# Substitutions in a minibinder against D-aminoacyl-tRNA deacylase

A loop phenylalanine marked one flank of the site on the target, D-aminoacyl-tRNA deacylase, and much of the remaining surface was formed by strands. The binder was a miniprotein of 67 residues. All structures and effects described here were obtained by computation, with no experimental measurement.

Target sequence: MKLVVQRVTDASVTVDGAVAGRIGPGIMALVGVTHEDTEEDAAYLADKIVNLRIFDDESGKMNLSLLDTGGEILSVSQFTLYGETKKGRRPNFMNAAKPDQALLLYEKWNELLREKGVKVETGIFGAMMDVQLTNSGPVTLIMDSKQ

Starting design: GIRTTLTNTPDRVTMRADLSSLDESDEADRATIAVFRADWKEIFPGGTLYREGGELILDEDLDLDDS

Folding the sequences together gives this model.
Amino acid sequence: MKLVVQRVTDASVTVDGAVAGRIGPGIMALVGVTHEDTEEDAAYLADKIVNLRIFDDESGKMNLSLLDTGGEILSVSQFTLYGETKKGRRPNFMNAAKPDQALLLYEKWNELLREKGVKVETGIFGAMMDVQLTNSGPVTLIMDSKQ
Amino acid sequence: GIRTTLTNTPDRVTMRADLSSLDESDEADRATIAVFRADWKEIFPGGTLYREGGELILDEDLDLDDS
């Protein structure tokens, strides 16, 4: 399971001209699921992302986590994170999970975050999504449950 | 902060960052642009990265052929 974590002052996702999800200060997370992923991968990354110290304290140091700040998550499914382009122009998505499996793990990921006390906003899985955000920093991290 | 948009479809991703407030004669602003470029290429290594109209753009079209 792979995340792209971006620190934001605000973010929203629009589907068919309507806002599907919106957050204030927090994280916009792109979530990619591979066919080998299990609930253990989702649990690992859910614990990591909420405890990741990327928010500034009053002295301007990145000492605070999402949980410390009460920040929110905009969770956006992104299967193209497992696109492989090493061999040519056409990406290879054979490592990406099938839509049904990806949806189940993506929903489990969101549930685990909410169980940790985080407000989680989402787009619509499988839809065309327009994401808008204001980068805070920027601070961008790629997190992978597989080593 | 820098406004970013991402358009997400099954076949394509496009990211756009509005860099029009940055001054390329300023060293700190050049460093910020370099961070965006590096981060975006790490996220989508197969994407095409370019500048247009004060924006940094990454575009990855999954239906590429040798047309």

Initially, binder residues 2, 4, 6 and 8 paired backbone to backbone with target Asn135, Leu133, Val131 and Met129. The binder's first helix lay across target Val4, Pro138, Thr140 and Ile142, while its loop residue Leu62 met that flanking phenylalanine, Phe93. Each mutant was made from and compared with the working design, the best obtained up to that point. All substitutions were in the binder.

(1) The L6I+E60L+D66Y mutant was evaluated and predicted to bind more tightly than the starting design. Ile6 kept the strand pairing and the contact with target Leu30. Leu60 rested on target Pro91, whereas Glu60 had only grazed target Thr85, and loop position 66 lost its contact with target Arg89. A nonpolar side chain plausibly suited the proline ring, although no substitution was isolated. All three were carried forward.

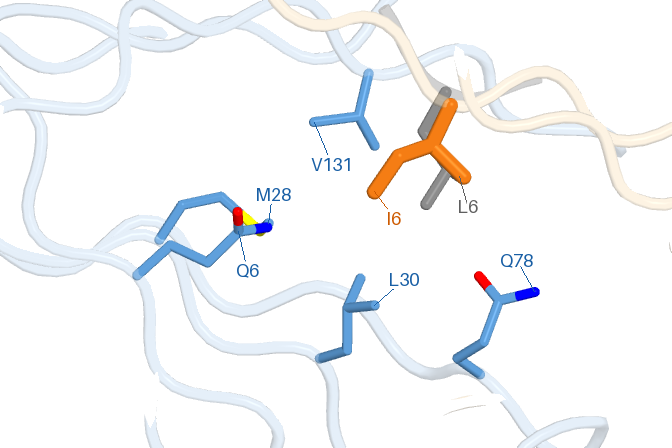
L6I, with the old side chain in gray, the new one in orange, and target Gln6, Met28, Leu30, Gln78 and Val131 in blue. Here and below, any dashes link polar atoms that lie close in one sampled model; some don't hold up in repeat predictions, and the text doesn't count them.

(2) With T4W+V13T+D39Y, predicted affinity fell sharply. On the first strand, Trp4 reached beyond target Leu133 to Gln6 and Asn135. Thr13 replaced packing against target Thr80 with hydrogen bonds to it and Gln78, while Tyr39 stayed on target Thr140. A bulky indole beside the paired strands or a partly buried hydroxyl may have been costly. The mutant was dropped.

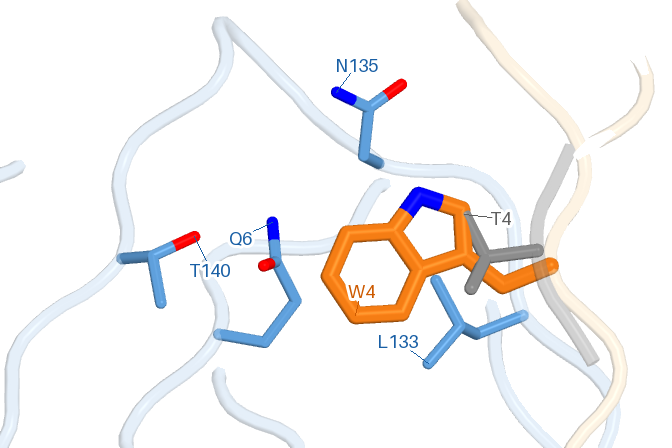
T4W beside target Gln6, Leu133, Asn135 and Thr140.

(3) The modelled interaction suffered with E42T+I43F+L60M. In the helix, Thr42 still met target Ile142, and Phe43 added target Thr140 to the Val4 and Ile142 contacts of isoleucine, while binder Asp39 lost Thr140. Met60 extended from target Pro91 to Thr80 and Phe93. These broader contacts did not explain the decline, and the working design was retained.

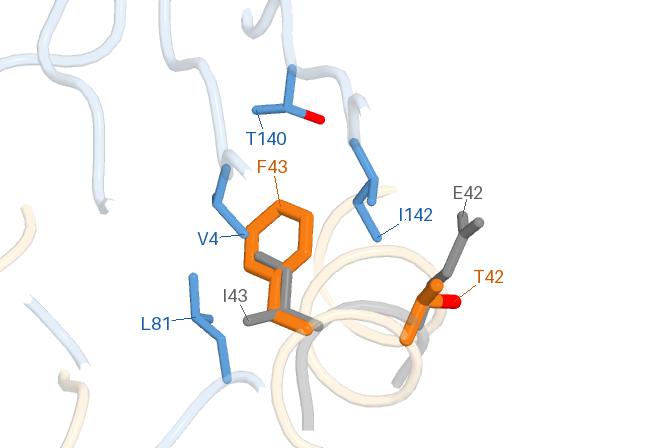
I43F+E42T with target Val4, Leu81, Thr140 and Ile142.

(4) The Y66L mutant was predicted to bind about as tightly as the working design. Neither side chain made a lasting target contact from this loop near the binder's end, which probably accounted for the indifference. Tyr66 stayed.

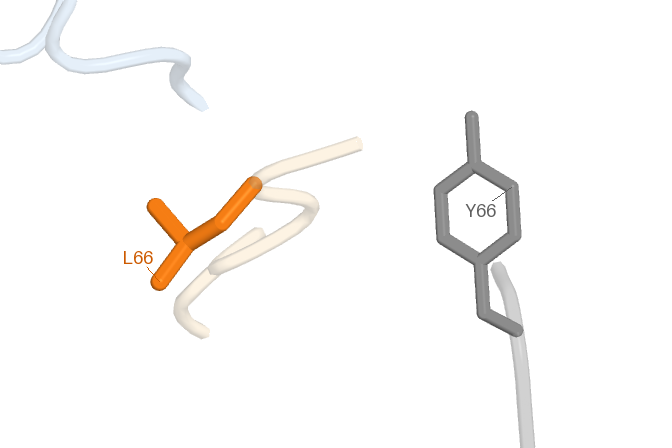
Y66L, with the old binder laid onto the new pose and no target residue near enough to draw.

(5) With T7R+I43W, computed affinity was essentially maintained. Thr7 had only brushed target Asp130, whereas Arg7 formed a salt bridge with it. Trp43 kept target Val4 and Ile142 and also reached Gln6 and Thr140. A large ring could evidently be accommodated there, though opposing effects of the substitutions may have cancelled. Neither was adopted.

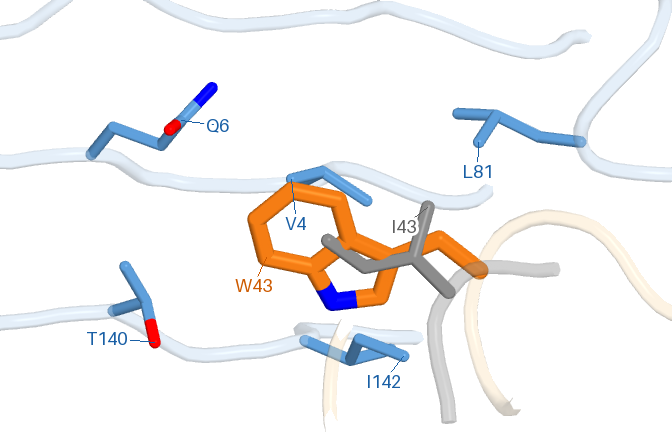
I43W among target Val4, Gln6, Leu81, Thr140 and Ile142.

(6) The predicted interaction weakened with E42S+I43T. Both original helix residues had leaned on target Ile142, but Ser42 scarcely reached it and Thr43 retained only target Val4. Short polar side chains probably covered this hydrophobic patch less well. The pair was discarded.

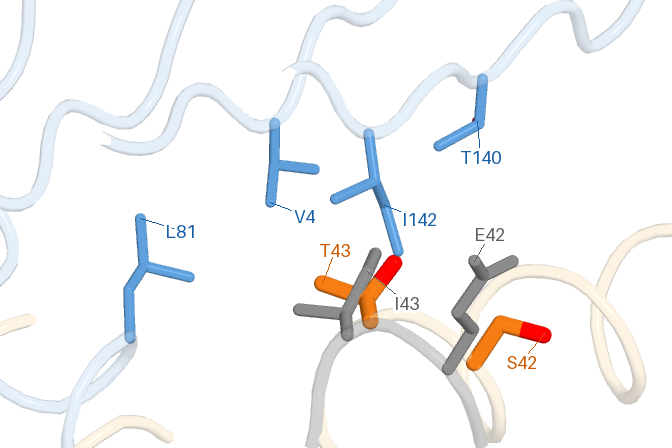
I43T+E42S with target Val4, Leu81, Thr140 and Ile142.

(7) T9R was evaluated alone and gave a binder predicted to be tighter than the working design. At the end of the first strand, Thr9 had made only glancing contact with target Met128. Arg9 formed a salt bridge with target Asp130, and binder Ile2 and Thr4 regained hydrogen bonds to target Asn135 that had been lost in mutant 1. A long cationic side chain reaching the carboxylate was the likely source of the gain. T9R was carried forward.

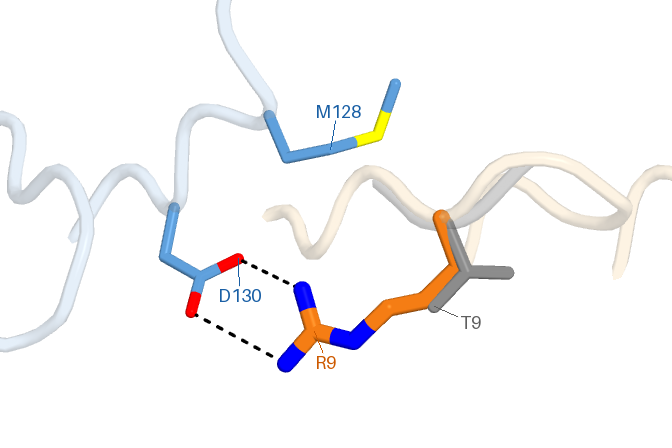
T9R near target Met128 and Asp130.

(8) With I2V+T4I+T7A, predicted affinity remained about level. Val2 and Ile4 preserved the backbone pairing, although the additional hydrogen bonds to target Asn135 disappeared. Ile4, branched like threonine, still lay against target Leu133, suggesting that the hydroxyl was dispensable. Position 7 remained marginal to the interface. The working design was unchanged.

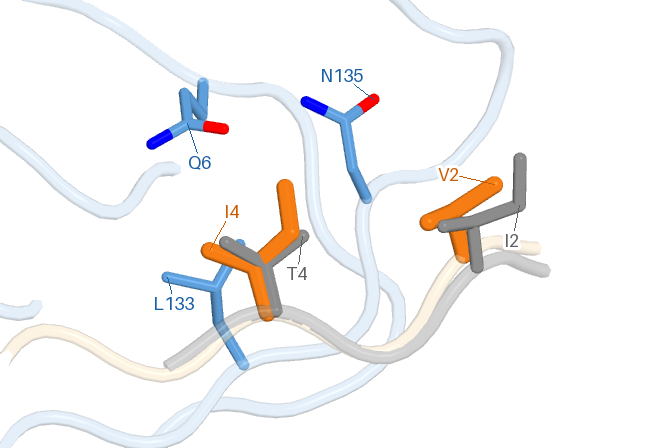
T4I+I2V beside target Gln6, Leu133 and Asn135.

(9) The computed interaction suffered with R3Q+N8D+D39W. Neutral Gln3 kept a hydrogen bond to target Thr134 but lacked the arginine's salt bridge to target Asp10. Asp8 still bonded to target Gln78, and Trp39 spread from target Thr140 to Pro138 and Val139. The lost ion pair or the new charge at position 8 could have been responsible, but the effects were not separated. None was kept.

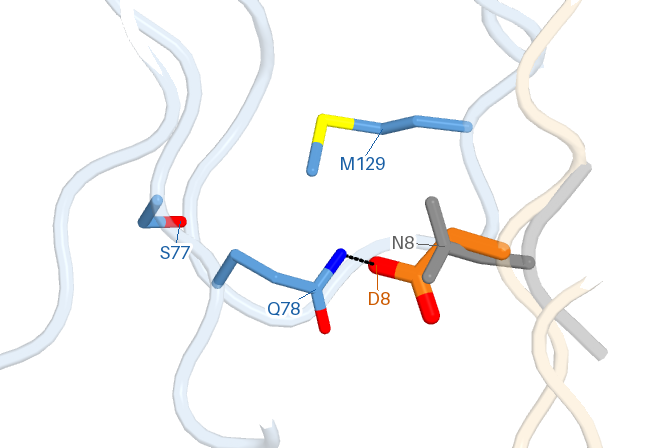
N8D with target Ser77, Gln78 and Met129.

(10) The T4W+N8W+F44R mutant was predicted to bind far more loosely than the working design. Trp4 again reached target Gln6, and Trp8 kept the hydrogen bond to target Gln78 while adding contacts that included Leu30, Val76 and Val131. In the loop after the helix, Arg44 largely gave up the phenylalanine's packing on target Thr80 and Leu81. That loss, or crowding by the tryptophans, may have outweighed the new contacts. The mutant was set aside.

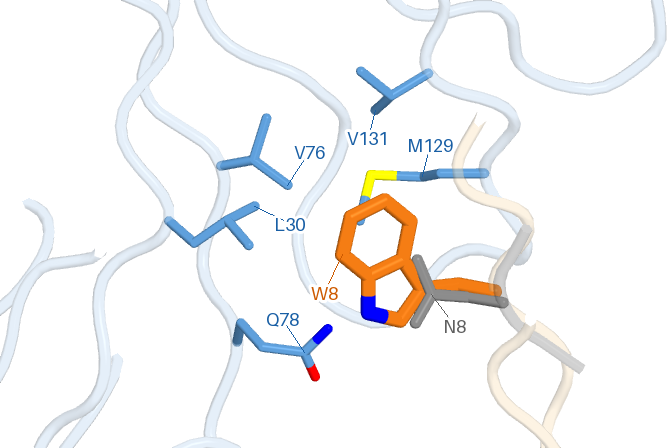
N8W among target Leu30, Val76, Gln78, Met129 and Val131.

(11) With I2S+T4N, predicted affinity worsened greatly. Ile2 and Thr4 had paired with target Asn135 and Leu133, but the mutant could not be placed reliably, so its contacts were unknown. Removing both beta-branched side chains, which favor an extended backbone, may have destabilized this end of the pairing. Both substitutions were rejected.

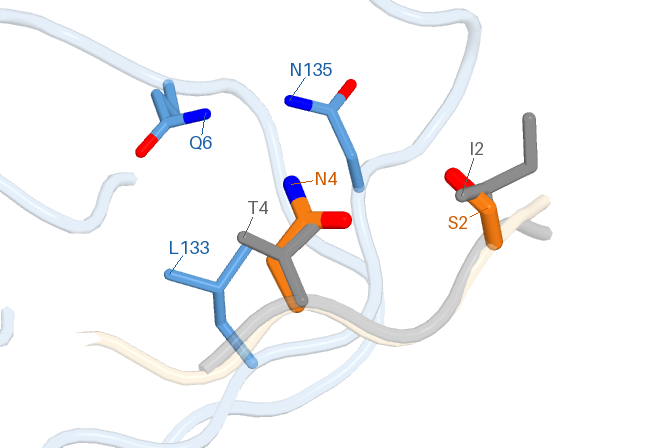
T4N+I2S with target Gln6, Leu133 and Asn135.

(12) The modelled interaction benefited from T7A+L62I. Ala7, like threonine, only skimmed target Met129 and Asp130, and Ile62 met target Thr80 and Phe93 as leucine had. Nearby, binder Asn8 exchanged a hydrogen bond to target Met129 for packing against it. Isoleucine may have fitted the surface better, but the similar contacts left the cause unresolved. Both substitutions entered the working design.

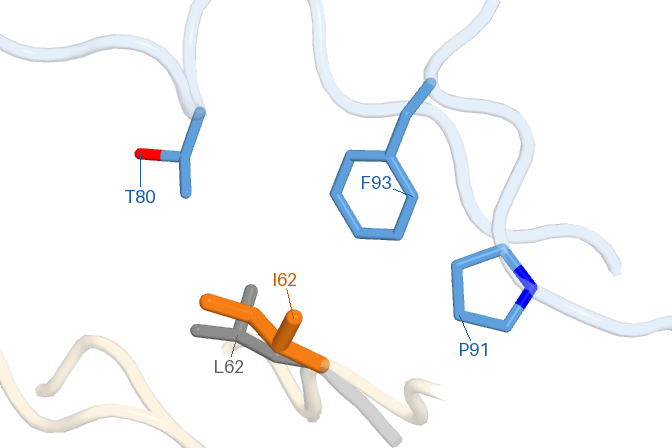
L62I beside target Thr80, Pro91 and Phe93.

(13) I2V was evaluated alone, and the resulting binder was expected to be about as tight as the working design. Val2 reproduced the isoleucine's backbone hydrogen bonds to target Asn135, so a smaller branched side chain appeared sufficient. Ile2 was retained.

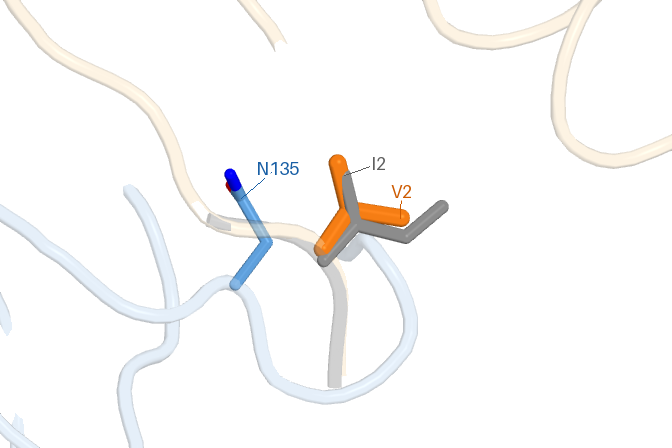
I2V next to target Asn135.

(14) With T4I+E42R+S67Q, computed affinity was roughly maintained. Ile4 again kept target Leu133 and gave up the hydrogen bond to target Asn135. Arg42 lay on target Ile142 as glutamate had, and terminal position 67 had no stable contact before or after. This agreed with the tolerance for Ile4 in mutant 8. Nothing was carried forward.

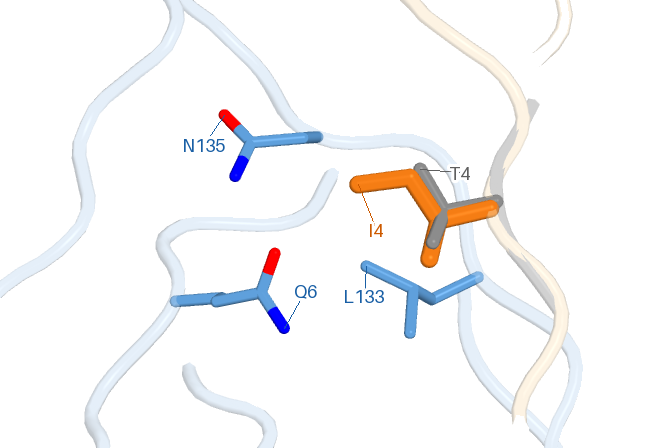
T4I beside target Gln6, Leu133 and Asn135.

(15) The predicted interaction was essentially unaffected by E42R alone. Both side chains contacted target Ile142 despite their opposite charges, suggesting that their aliphatic stems mattered more than their tips. Glu42 stayed.

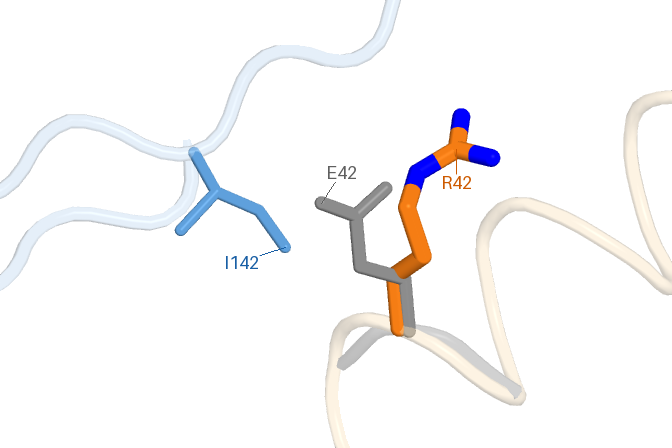
E42R next to target Ile142.

(16) The G1L+I2Y+P10I mutant was predicted to be a much looser binder than the working design. Leu1 lay against target Thr134 and Ser136, where glycine had made little contact. Tyr2 reached target Pro138 and stayed paired with Asn135, but lost the additional hydrogen bond to it. Ile10 largely lost the proline's contact with target Met128. A less rigid loop or a poorly suited ring at position 2 may have contributed. The mutant was dropped.

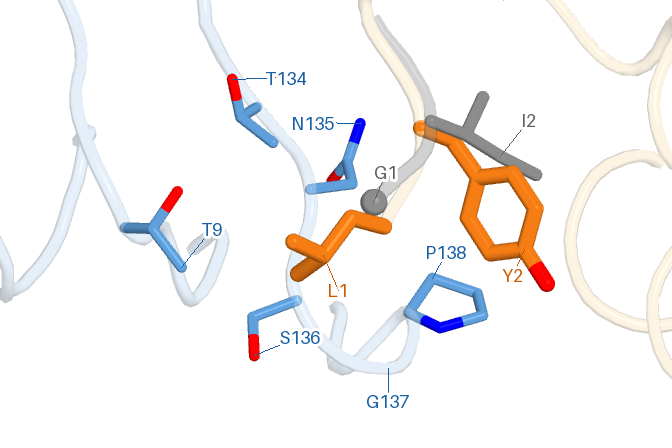
I2Y+G1L with target Thr134, Asn135, Ser136 and Pro138.

(17) With I2E, predicted affinity dropped steeply. Glu2 lost the pairing with target Asn135 and found no lasting partner, the binder shifted, and its Arg9 no longer bridged to target Asp130. Although Ile2 had bonded through its backbone, its branched nonpolar side chain probably helped hold that backbone in place. Ile2 was kept.

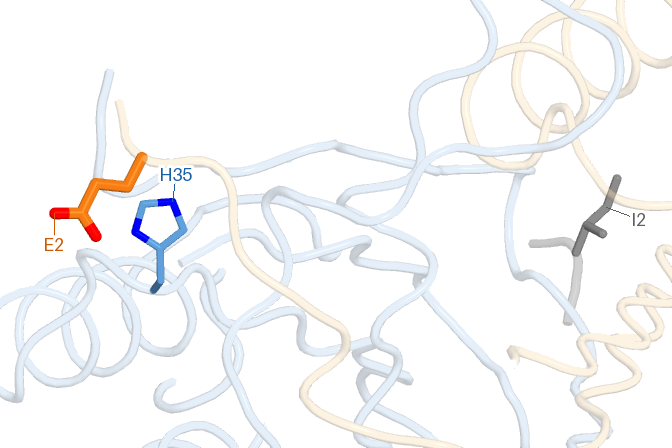
I2E near target His35, with the old binder laid onto the new pose.

(18) The computed interaction suffered with N8K+I43L. Lys8 kept the bonds to target Gln78 and Met129 and added a hydrogen bond to the backbone of target Ser77, while binder Val13 lost target Thr80. Leu43 met target Val4 and Ile142 as isoleucine had. Partial burial of a charge or the altered branching may have been unfavorable, but the contacts did not distinguish them. Neither substitution was adopted.

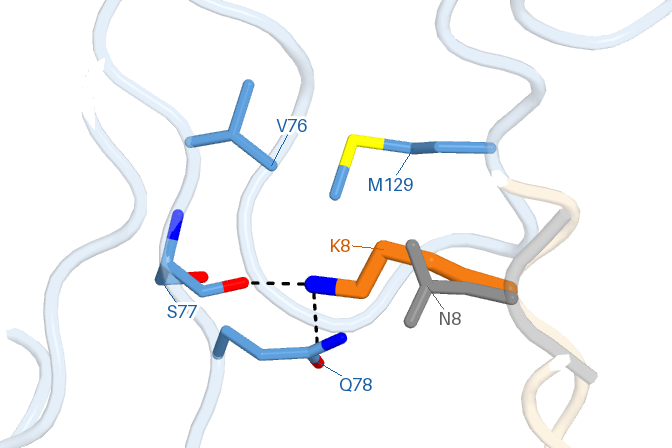
N8K among target Val76, Ser77, Gln78 and Met129.

The best design overall was mutant 12, which carried L6I+T7A+T9R+E60L+L62I+D66Y. It was predicted to bind far better than the starting design, and its interface was modelled with confidence.

Final design: GIRTTIANRPDRVTMRADLSSLDESDEADRATIAVFRADWKEIFPGGTLYREGGELILDLDIDLDYS

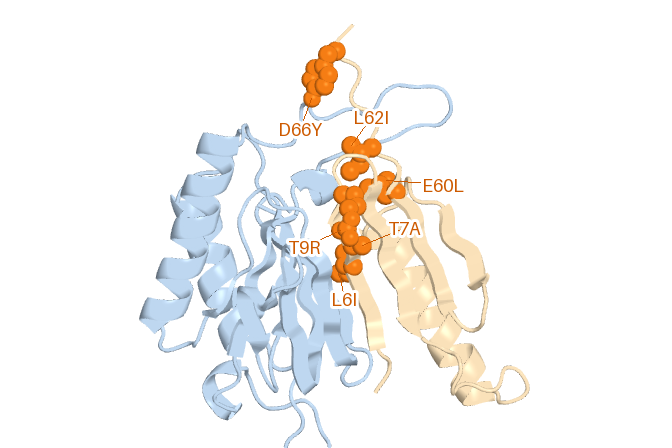
The final complex, with the target in pale blue, the binder in pale orange and the side chains that differ from the start as orange spheres.

The predictions favored a binder that paired an extended strand with target Met129 through Asn135. On the binder, this meant beta-branched residues: isoleucine or valine at position 2, threonine or isoleucine at 4, and isoleucine at 6, although the last was never tested alone. Neutral Asn8 bonded to target Gln78, while Arg3 and Arg9 met target Asp10 and Asp130, with Arg9 the only gain traced to a single substitution. Beside the strand, the favored helix covered target Val4 and Ile142 with Ile43, supported by a long side chain of either charge at position 42. Nonpolar binder residues at 13, 44, 60, 62 and 64 covered the region of target Thr80, Leu81 and Phe93.

The predictions most directly disfavored glutamate at binder position 2. On the weaker evidence of combined substitutions, they also argued against serine or tyrosine at 2, tryptophan or asparagine at 4, charged or bulky residues at 8, short polar residues at 42 and 43, and the loss of Arg3, Pro10 or Phe44. Larger side chains often touched more of the target without improving predicted binding, so the favored course was to preserve the backbone pairing and match shape and charge locally.